Design review of a minibinder against a macro domain-containing protein

The starting design is an 87-residue minibinder that lays its third strand along a strand of the target, a macro domain-containing protein, joining the two through backbone hydrogen bonds.

Starting design: MLEIVKLGRMAVSKEVAEALEELVEYGFAASISSYGEDGKTKYLLLQILKEGEDEVLKEATIPFDAGEKAYKKAAEFLNKALEEAKQ

Target: MFIYKTGNILRSKAEYIFNAVNTVGVMGKGLALQIKQKYPDCLKDYEKACRDKRLKPGSVLVTYLVKEKINIVQFPTKAHWRDPSKYEYIEEGLKSFVIFLKNHNIQNVTIAIPKLGCGNGKLEWKQVLALIKQYLSEFDTIVFEIYGEDV

Co-folded model of the target and the binder:
């Protein structure tokens, strides 16, 4: 089920919050910087995954912070922070996230998703939202809070 | 035989969940991460940090070839860290 929200995604009570990241290992602007400031314990494994060249566009890293009781979904929308995003990065990343949901039998949760790749990444929200719906609509027990317009 | 439970809505073995929660109760920060690529989960990363500091005290990267084996190795790592912390 998809619910469309406005406001700050970091005020969501969702169990999962998506973070749009690059793969060089820098959370320097926008939502990524706010995540770094609010949930600093997710930074070390993200940096390690980038340094080890294991996190790349089309892959996904999901970090559960035991103390904070929150999952941060590190979702690469860019290879480098200077580069534009690509729709294939979004699509392949969503496929990887679908596999995470199935492999870990994730049910009855709320997942908060921003406009992936649409700000500095220059992707059109309508097309990104279509990809999100294409891959995530099969999960009947999951509420997807979309921080973007229903277009 | 492993019992699967949900830790923050991530399905993990009961032994892993209990060890992570006990580490936090003992004053550590802890995280468990799942990395996926090419349509499959590739590894789990466990990190134990000193509360109030950024330093990673212990970590393990565990291949997720078979989930049951990965969770057994994760529990072994975490329980060893707990034993050391109690000394």
């Amino acid at each position: 089920m998809f619910i469309y929200k406005t406001g700050n995604i970091l005020r969501s009570k969702a169990e999962y919050i998506f973070n749009a990241v690059n793969t060089v290992g820098v959370m320097g602007k926008g939502l990524a910087l706010q995540i770094k400031q609010k949930y600093p314990d997710c930074l070390k494994d993200y940096e390690k995954a980038c340094r080890d060249k294991r996190l790349k566009p089309g892959s996904v890293l999901v970090t559960y912070l035991v103390k904070e009781k929150i999952n941060i979904v590190q979702f690469p929308t860019k290879a480098h922070w200077r580069d534009p995003s690509k729709y294939e990065y979004i699509e392949e990343g969503l496929k990887s996230f679908v596999i995470f949901l199935k492999n870990h039998n994730i049910q009855n949760v709320t997942i908060a998703i921003p406009k992936l790749g649409c700000g500095n990444g220059k992707l059109e929200w309508k097309q990104v939202l279509a990809l999100i719906k294409q891959y995530l609509s099969e999960f009947d027990t999951i509420v997807f809070e979309i921080y973007g317009e229903d277009v | 035989m492993l019992e699967i439970v949900k830790l923050g809505r991530m399905a993990v073995s009961k032994e892993v969940a209990e060890a992570l929660e006990e580490l936090v109760e003992y004053g550590f920060a802890a995280s468990i991460s799942s990395y996926g690529e090419d349509g499959k989960t590739k590894y789990l990363l466990l990190q134990i940090l000193k509360e109030g500091e950024d330093e990673v005290l212990k970590e393990a990267t565990i291949p997720f070839d078979a989930g049951e084996k990965a969770y057994k190795k994760a529990a072994e790592f975490l329980n060893k860290a707990l034993e050391e912390a109690k000394q």

Binder A30, I32, S34 and G36 pair with target V66, Y64, V62 and V60, respectively. On one side of this seam, binder L7, M10, L20 and V24 cover a largely hydrophobic surface formed by target Y64, V66, F100 and H104. On the other, binder Y43, L45 and Q47 lie against the target's charged K44, D45, K48 and R54. All structures and binding effects described here are computed predictions, not laboratory measurements.

1. The first variant carries M10→A in strand 2, where the methionine rests against target F100 and H104. It underperforms the starting design in silico. No reliable bound arrangement emerges, so the cause is uncertain, but alanine probably leaves too much of this aromatic patch uncovered.

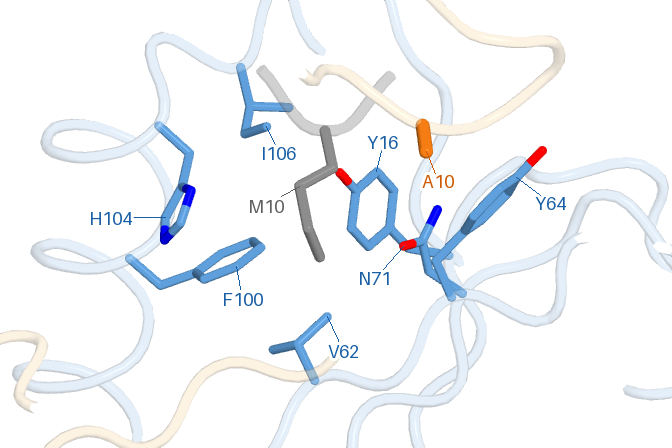
M10→A near target Y64, F100 and H104, with the old side chain gray, the new one orange and target residues blue. These views use one predicted model apiece and draw its polar contacts as dashes; the text goes by what most predictions agree on, which may be fewer bonds.

2. L44→I changes a strand 4 residue that only grazes target H104. The swap is predicted to improve binding greatly, and this variant becomes the current lead. The isoleucine makes no lasting target contact. Binder K6 gains a hydrogen bond to the backbone of target H104, while binder S34 and T41 lose theirs to target H104 and N103. The benefit seems indirect, perhaps because a β-branched residue suits the strand.

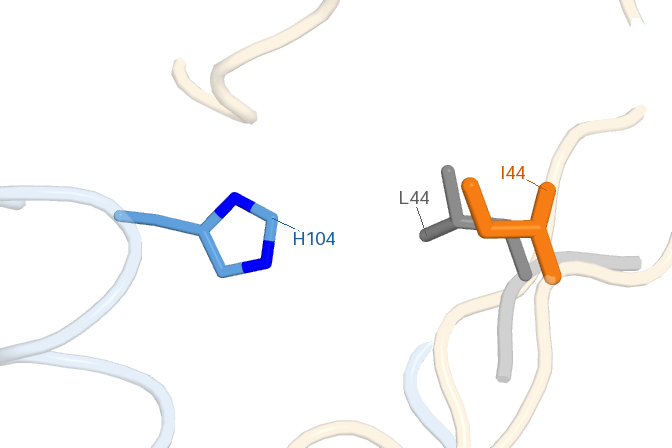
L44→I beside target H104.

3. I32→V and I44→F come together. Binder I32 meets target Y64 through both backbone and side chain, while I44 stays clear of the target. By the score, the pair is inferior to the current lead. V32 keeps the backbone bond but loses the packing, and F44 reaches target H104 as binder A11 loses its hydrogen bond there. Either swap could be responsible.

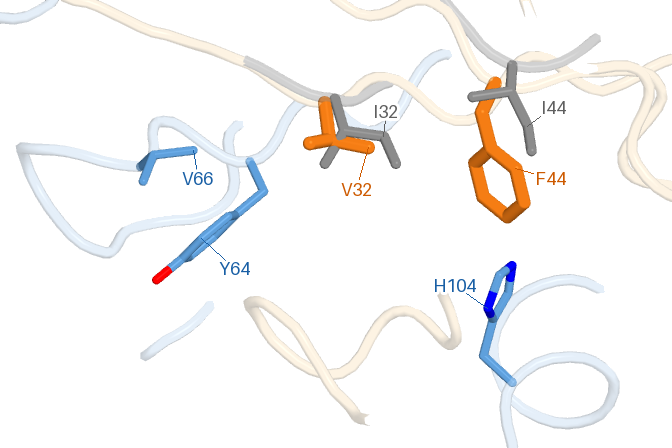
I32→V and I44→F with target Y64, V66 and H104.

4. A81→I enlarges a helix 2 residue that has no regular contact with the target. This is predicted to destabilize the complex. The isoleucine does not engage the target either, so the contacts offer no explanation; crowding within the binder is one possibility.

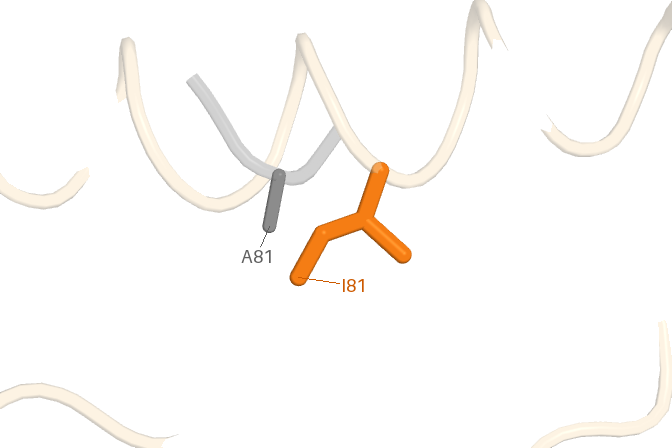
A81→I, with no target residue near enough to be drawn.

5. In strand 3, S34→V replaces a serine that pairs with target V62 and lies against target F100. The variant underperforms by a wide margin in silico. Valine keeps both contacts and adds target H104, but binder K6 and M10 lose their hold on that histidine. The bulkier side chain may disturb its neighbors.

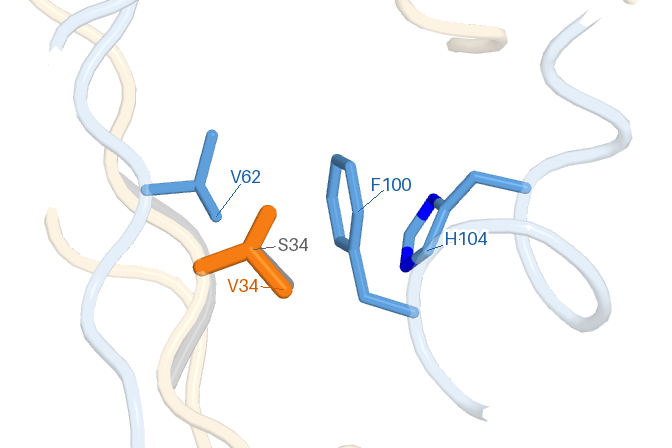
S34→V among target V62, F100 and H104.

6. A30→S adds a hydroxyl to a strand 3 alanine that bonds to the backbone of target V66 and nestles against its side chain. The swap is predicted to impair binding severely. The binder cannot be placed with confidence, so it is only an inference that a polar group is unwelcome beside this valine.

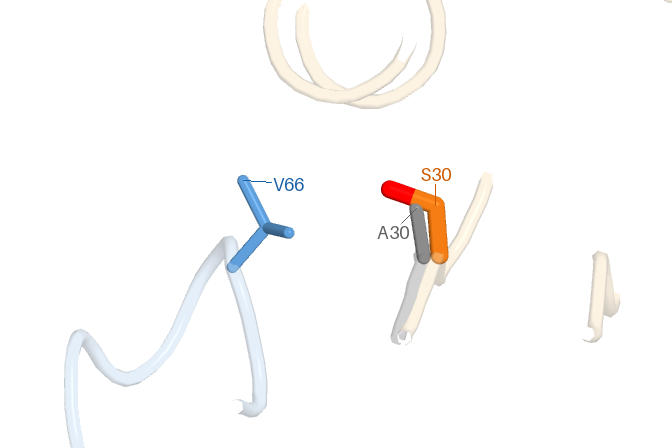
A30→S next to target V66.

7. A30→L changes the same alanine facing target V66, and G39→A changes a loop glycine at the fringe of target I99 and N103. The result is far inferior by the score. Again the binding geometry is unresolved. Leucine may be too large for the seam, or the loop may need glycine's flexibility.

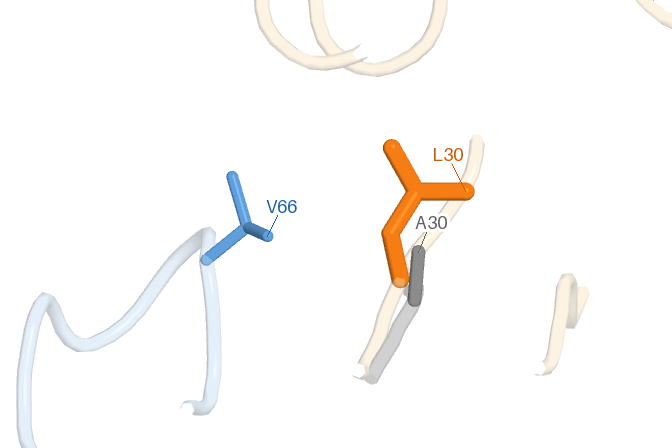
A30→L next to target V66.

8. L49→K puts a positive charge in strand 4, where leucine skims target D41 and K44. The variant underperforms in silico. Although the lysine forms a salt bridge with target D41, binder A30 loses its packing against target V66. A salt bridge that competes with water may be poor compensation for that hydrophobic contact.

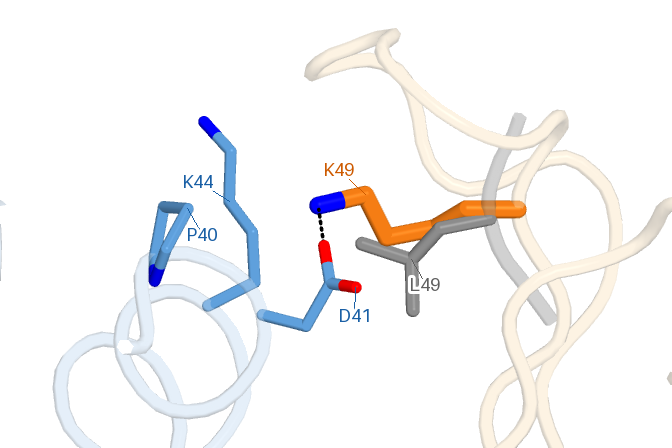
L49→K near target P40, D41 and K44.

9. A30→S returns opposite target V66, now with K40→Q at a strand 4 lysine that brushes target I99. Together they are predicted to destabilize the complex greatly. S30 retains the backbone bond to target V66 without the side-chain packing, and Q40 remains marginal. Since the serine alone is also very costly, it is the likelier cause.

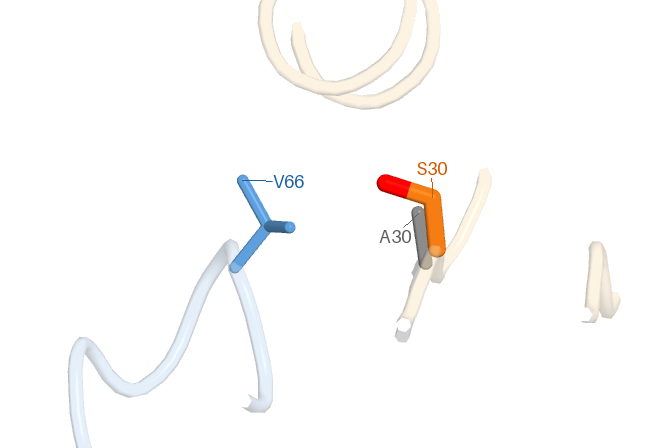
A30→S, from the variant with K40→Q, beside target V66.

10. D54→K reverses the charge of a loop residue lying against target K44. By the score, this variant is far inferior. The new lysine hardly reaches target K44, and binder A30 loses its side-chain contact with target V66. Repulsion between the lysines probably replaces a useful attraction.

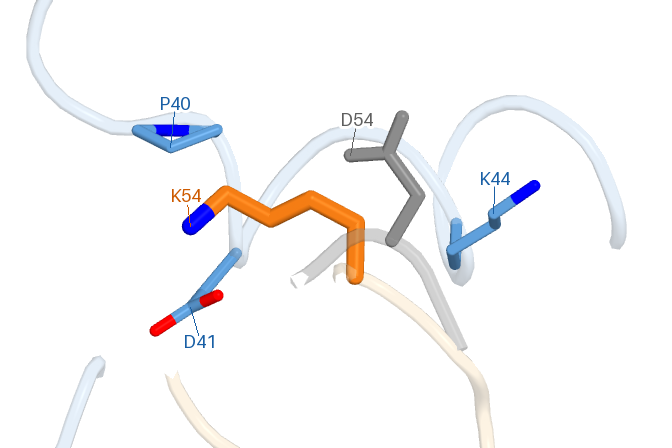
D54→K near target P40, D41 and K44.

11. M10→L revisits the methionine, which in the current lead touches target V62, F100 and H104. The swap is predicted to impair binding sharply. Leucine keeps the aromatic contacts but misses target V62, and binder A11 disengages from target H104. Taken with the alanine variant, this suggests that the site needs methionine's reach and flexibility.

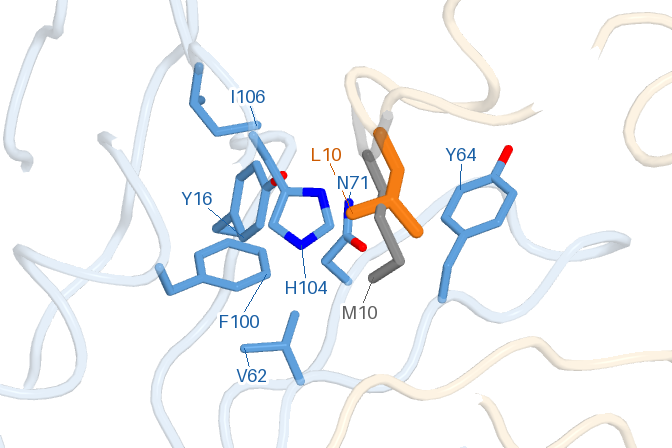
M10→L among target V62, F100 and H104.

12. A29→Q lengthens a strand 3 residue that is just within reach of target D41. It underperforms heavily in silico. Glutamine settles against that aspartate, but packing is lost between binder R9 and target Y16, and between binder E51 and target K67. Accommodating the longer side chain may shift the binder.

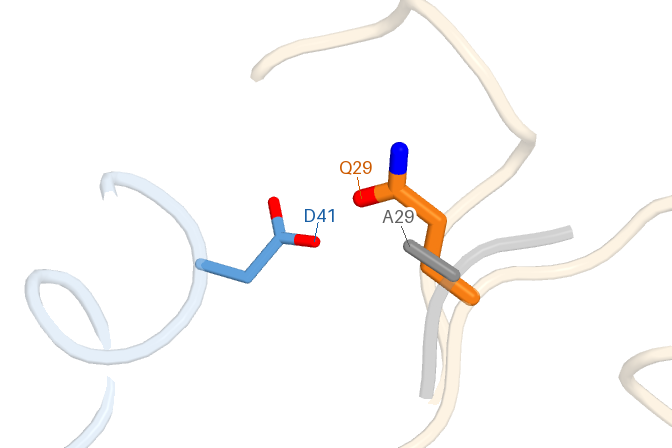
A29→Q beside target D41.

13. G36→D and T41→I alter neighboring strands. In the current lead, the glycine only grazes target S59 and V60, and the threonine target N103. The pair is predicted to stabilize the complex greatly and joins I44 in the current lead. D36 hydrogen-bonds to target N103 and H104, and I41 leans on that histidine. Binder Y43 gains a hydrogen bond to target R54, while binder K6 loses its bonds to the target backbone. Polar and hydrophobic contacts around the histidine plausibly complement each other, though neither swap is tested alone.

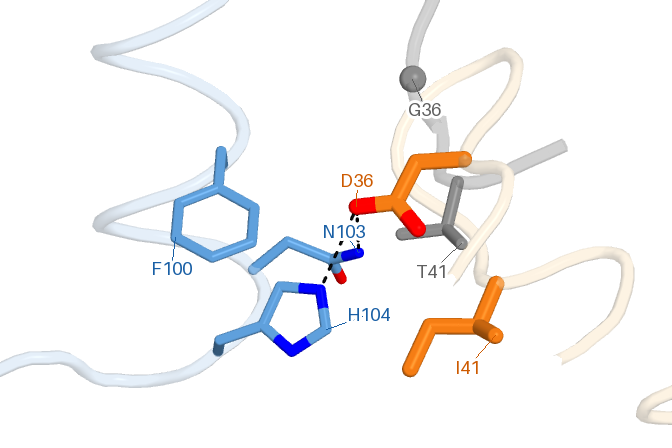
G36→D and T41→I with target F100, N103 and H104.

14. L7→F places a ring in strand 1, where leucine contacts target Y64. This variant outperforms the current lead in silico and takes its place. Phenylalanine spans target Y64 and V66, and binder R9 also comes to rest on the tyrosine. The broader side chain probably covers this hydrophobic patch more fully.

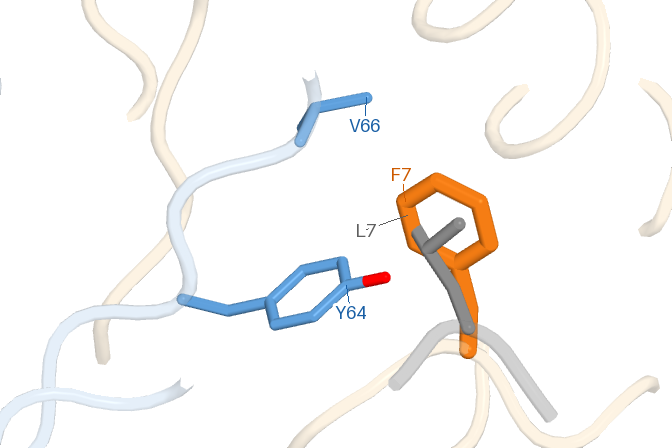
L7→F with target Y64 and V66.

15. G8→N and S34→F change two lightly engaged positions: the loop glycine sits near target Y16, Y64 and N71, and the serine now skims target L61 and H104. The combination is predicted to impair binding. N8 touches target Y64 and bonds to the backbone of target K69, while F34 meets target H104. Binder R9, however, leaves target V62 and Y64 for E15 and V109, a displacement that may outweigh the gains.

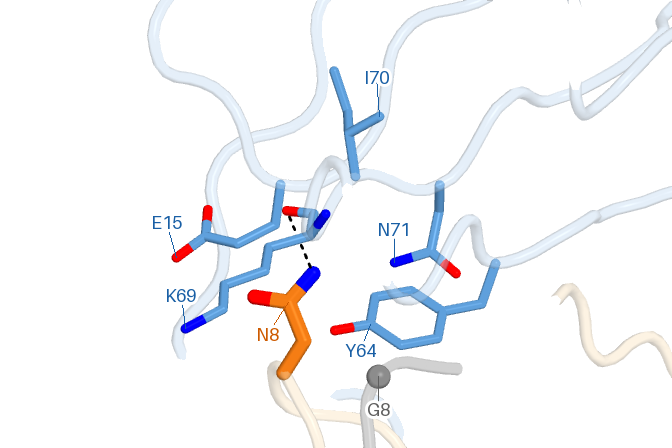
G8→N near target Y64, K69 and N71.

16. S31→A removes a hydroxyl loosely adjoining target D41 and T63 through V66, while L49→F enlarges a residue now resting on target D41. The variant is far inferior by the score. A31 stays peripheral, and F49 extends to target K44 as binder A29, Q47 and D54 lose contacts along that target helix. The ring may crowd them, but the missing hydroxyl could also matter.

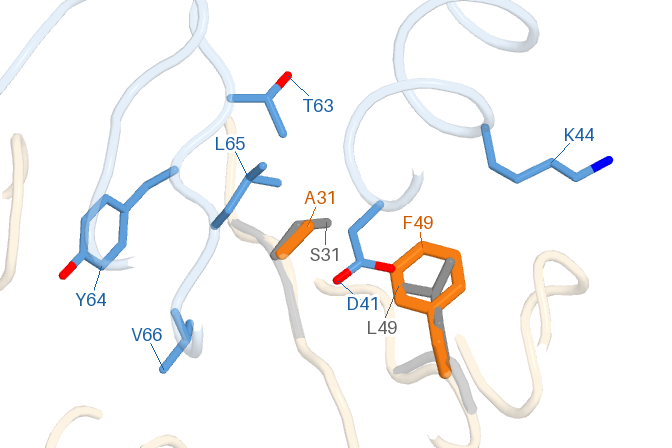
S31→A and L49→F with target D41, K44, Y64 and V66.

17. L45→N makes a polar residue of the strand 4 leucine lying along target K48. The swap is predicted to destabilize the complex. Asparagine keeps that contact and hydrogen-bonds to target D45, yet binder R9 again slips away from target V62 and Y64. Asparagine's weaker preference for strands may offset its new bond.

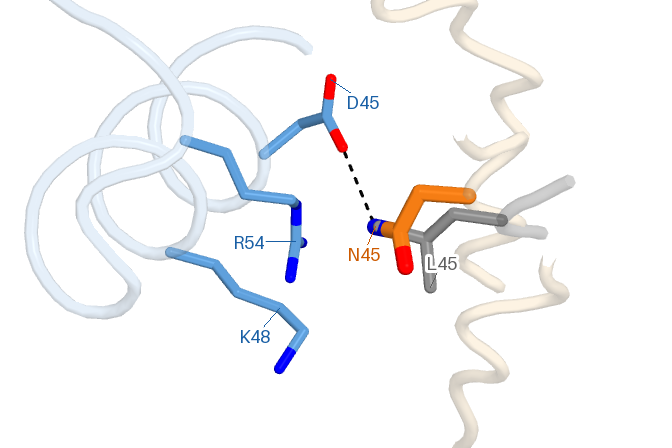
L45→N among target D45, K48 and R54.

18. G8→A and R9→K alter adjacent loop residues. The glycine has only glancing contacts, whereas the arginine lies against target V62, Y64 and F100 and hydrogen-bonds to target H104 and the V62 backbone. In silico, the pair underperforms severely. A8 reaches target Y64, but K9 contacts only target V109. Lysine probably cannot reproduce the bonding of arginine's flat guanidinium group, although losing glycine may itself redirect the loop.

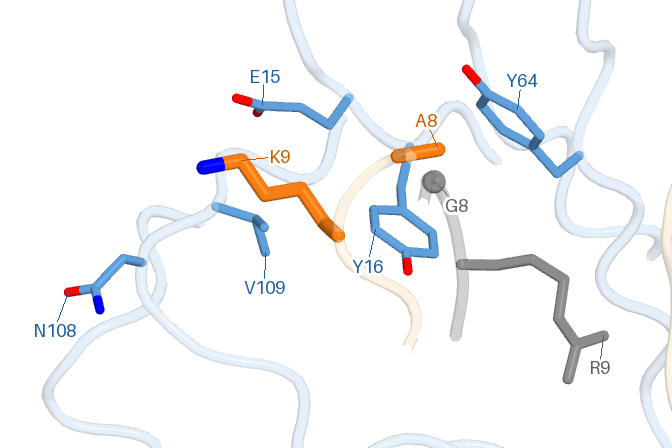
R9→K and G8→A near target E15, Y16, Y64 and V109, with the old binder laid onto the new pose.

19. G39→R replaces a loop glycine whose backbone now hydrogen-bonds to target N103. This is predicted to impair binding greatly. The bond disappears, and the arginine sits close to target K102. Charge repulsion is a likely contributor, and a need for glycine in this loop would also fit the earlier variant containing alanine here.

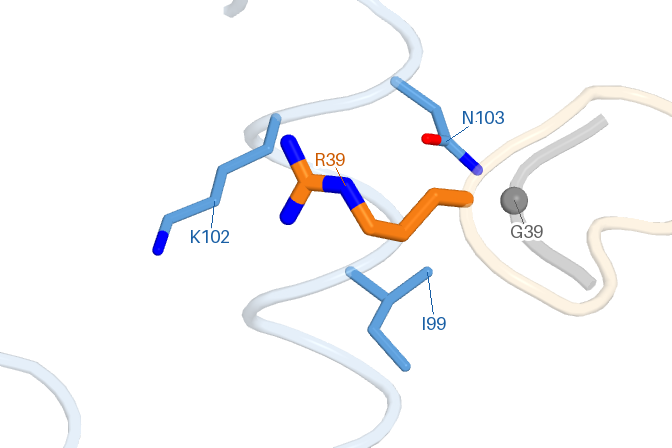
G39→R near target I99, K102 and N103.

The best design is variant 14, which carries L7→F, G36→D, T41→I and L44→I. It is far superior to the starting design by the score, and its interface is predicted with confidence.

Final design: MLEIVKFGRMAVSKEVAEALEELVEYGFAASISSYDEDGKIKYILLQILKEGEDEVLKEATIPFDAGEKAYKKAAEFLNKALEEAKQ

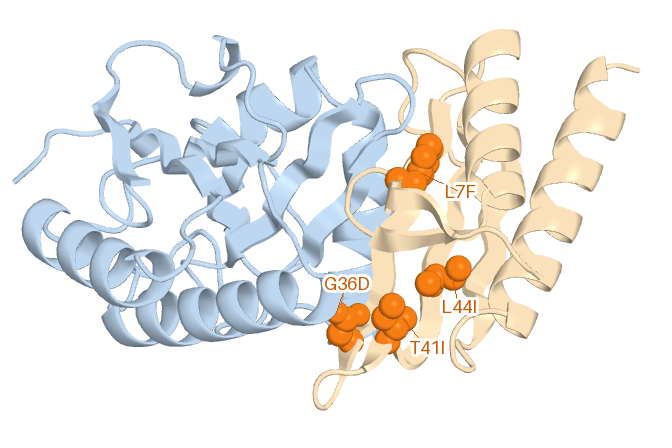
The whole final complex, with the target pale blue, the binder pale orange and side chains that differ from the start as orange spheres.

The predictions favor a binder that pairs its backbone with target Y64 and V66 and covers their side chains with closely fitting hydrophobic residues. Here that means a small alanine at binder position 30, isoleucine at 32 and an aromatic ring at 7, supported by L20 and V24. Around target F100, N103 and H104, they favor aspartate at binder position 36 together with isoleucine at 41, while retaining arginine at 9, methionine at 10 and glycine at 39. Isoleucine at 44 is preferred even without a steady target contact.

On the charged face, the favored arrangement keeps binder Y35 and Y43 at target R54, binder L45 along target K48, binder S33 and Q47 at target D45, and binder L49 against target D41. It also keeps acidic residues at binder position 51, opposite target K67, and at 54, near target K44.

The predictions argue against a hydroxyl at binder position 30, extra bulk at 29 or 34, and positive charge at 39, 49 or 54. A new salt bridge, hydrogen bond or packing contact is not enough by itself: several variants gain one yet fare worse as binder A30 loosens from target V66 or binder R9 leaves target V62 and Y64.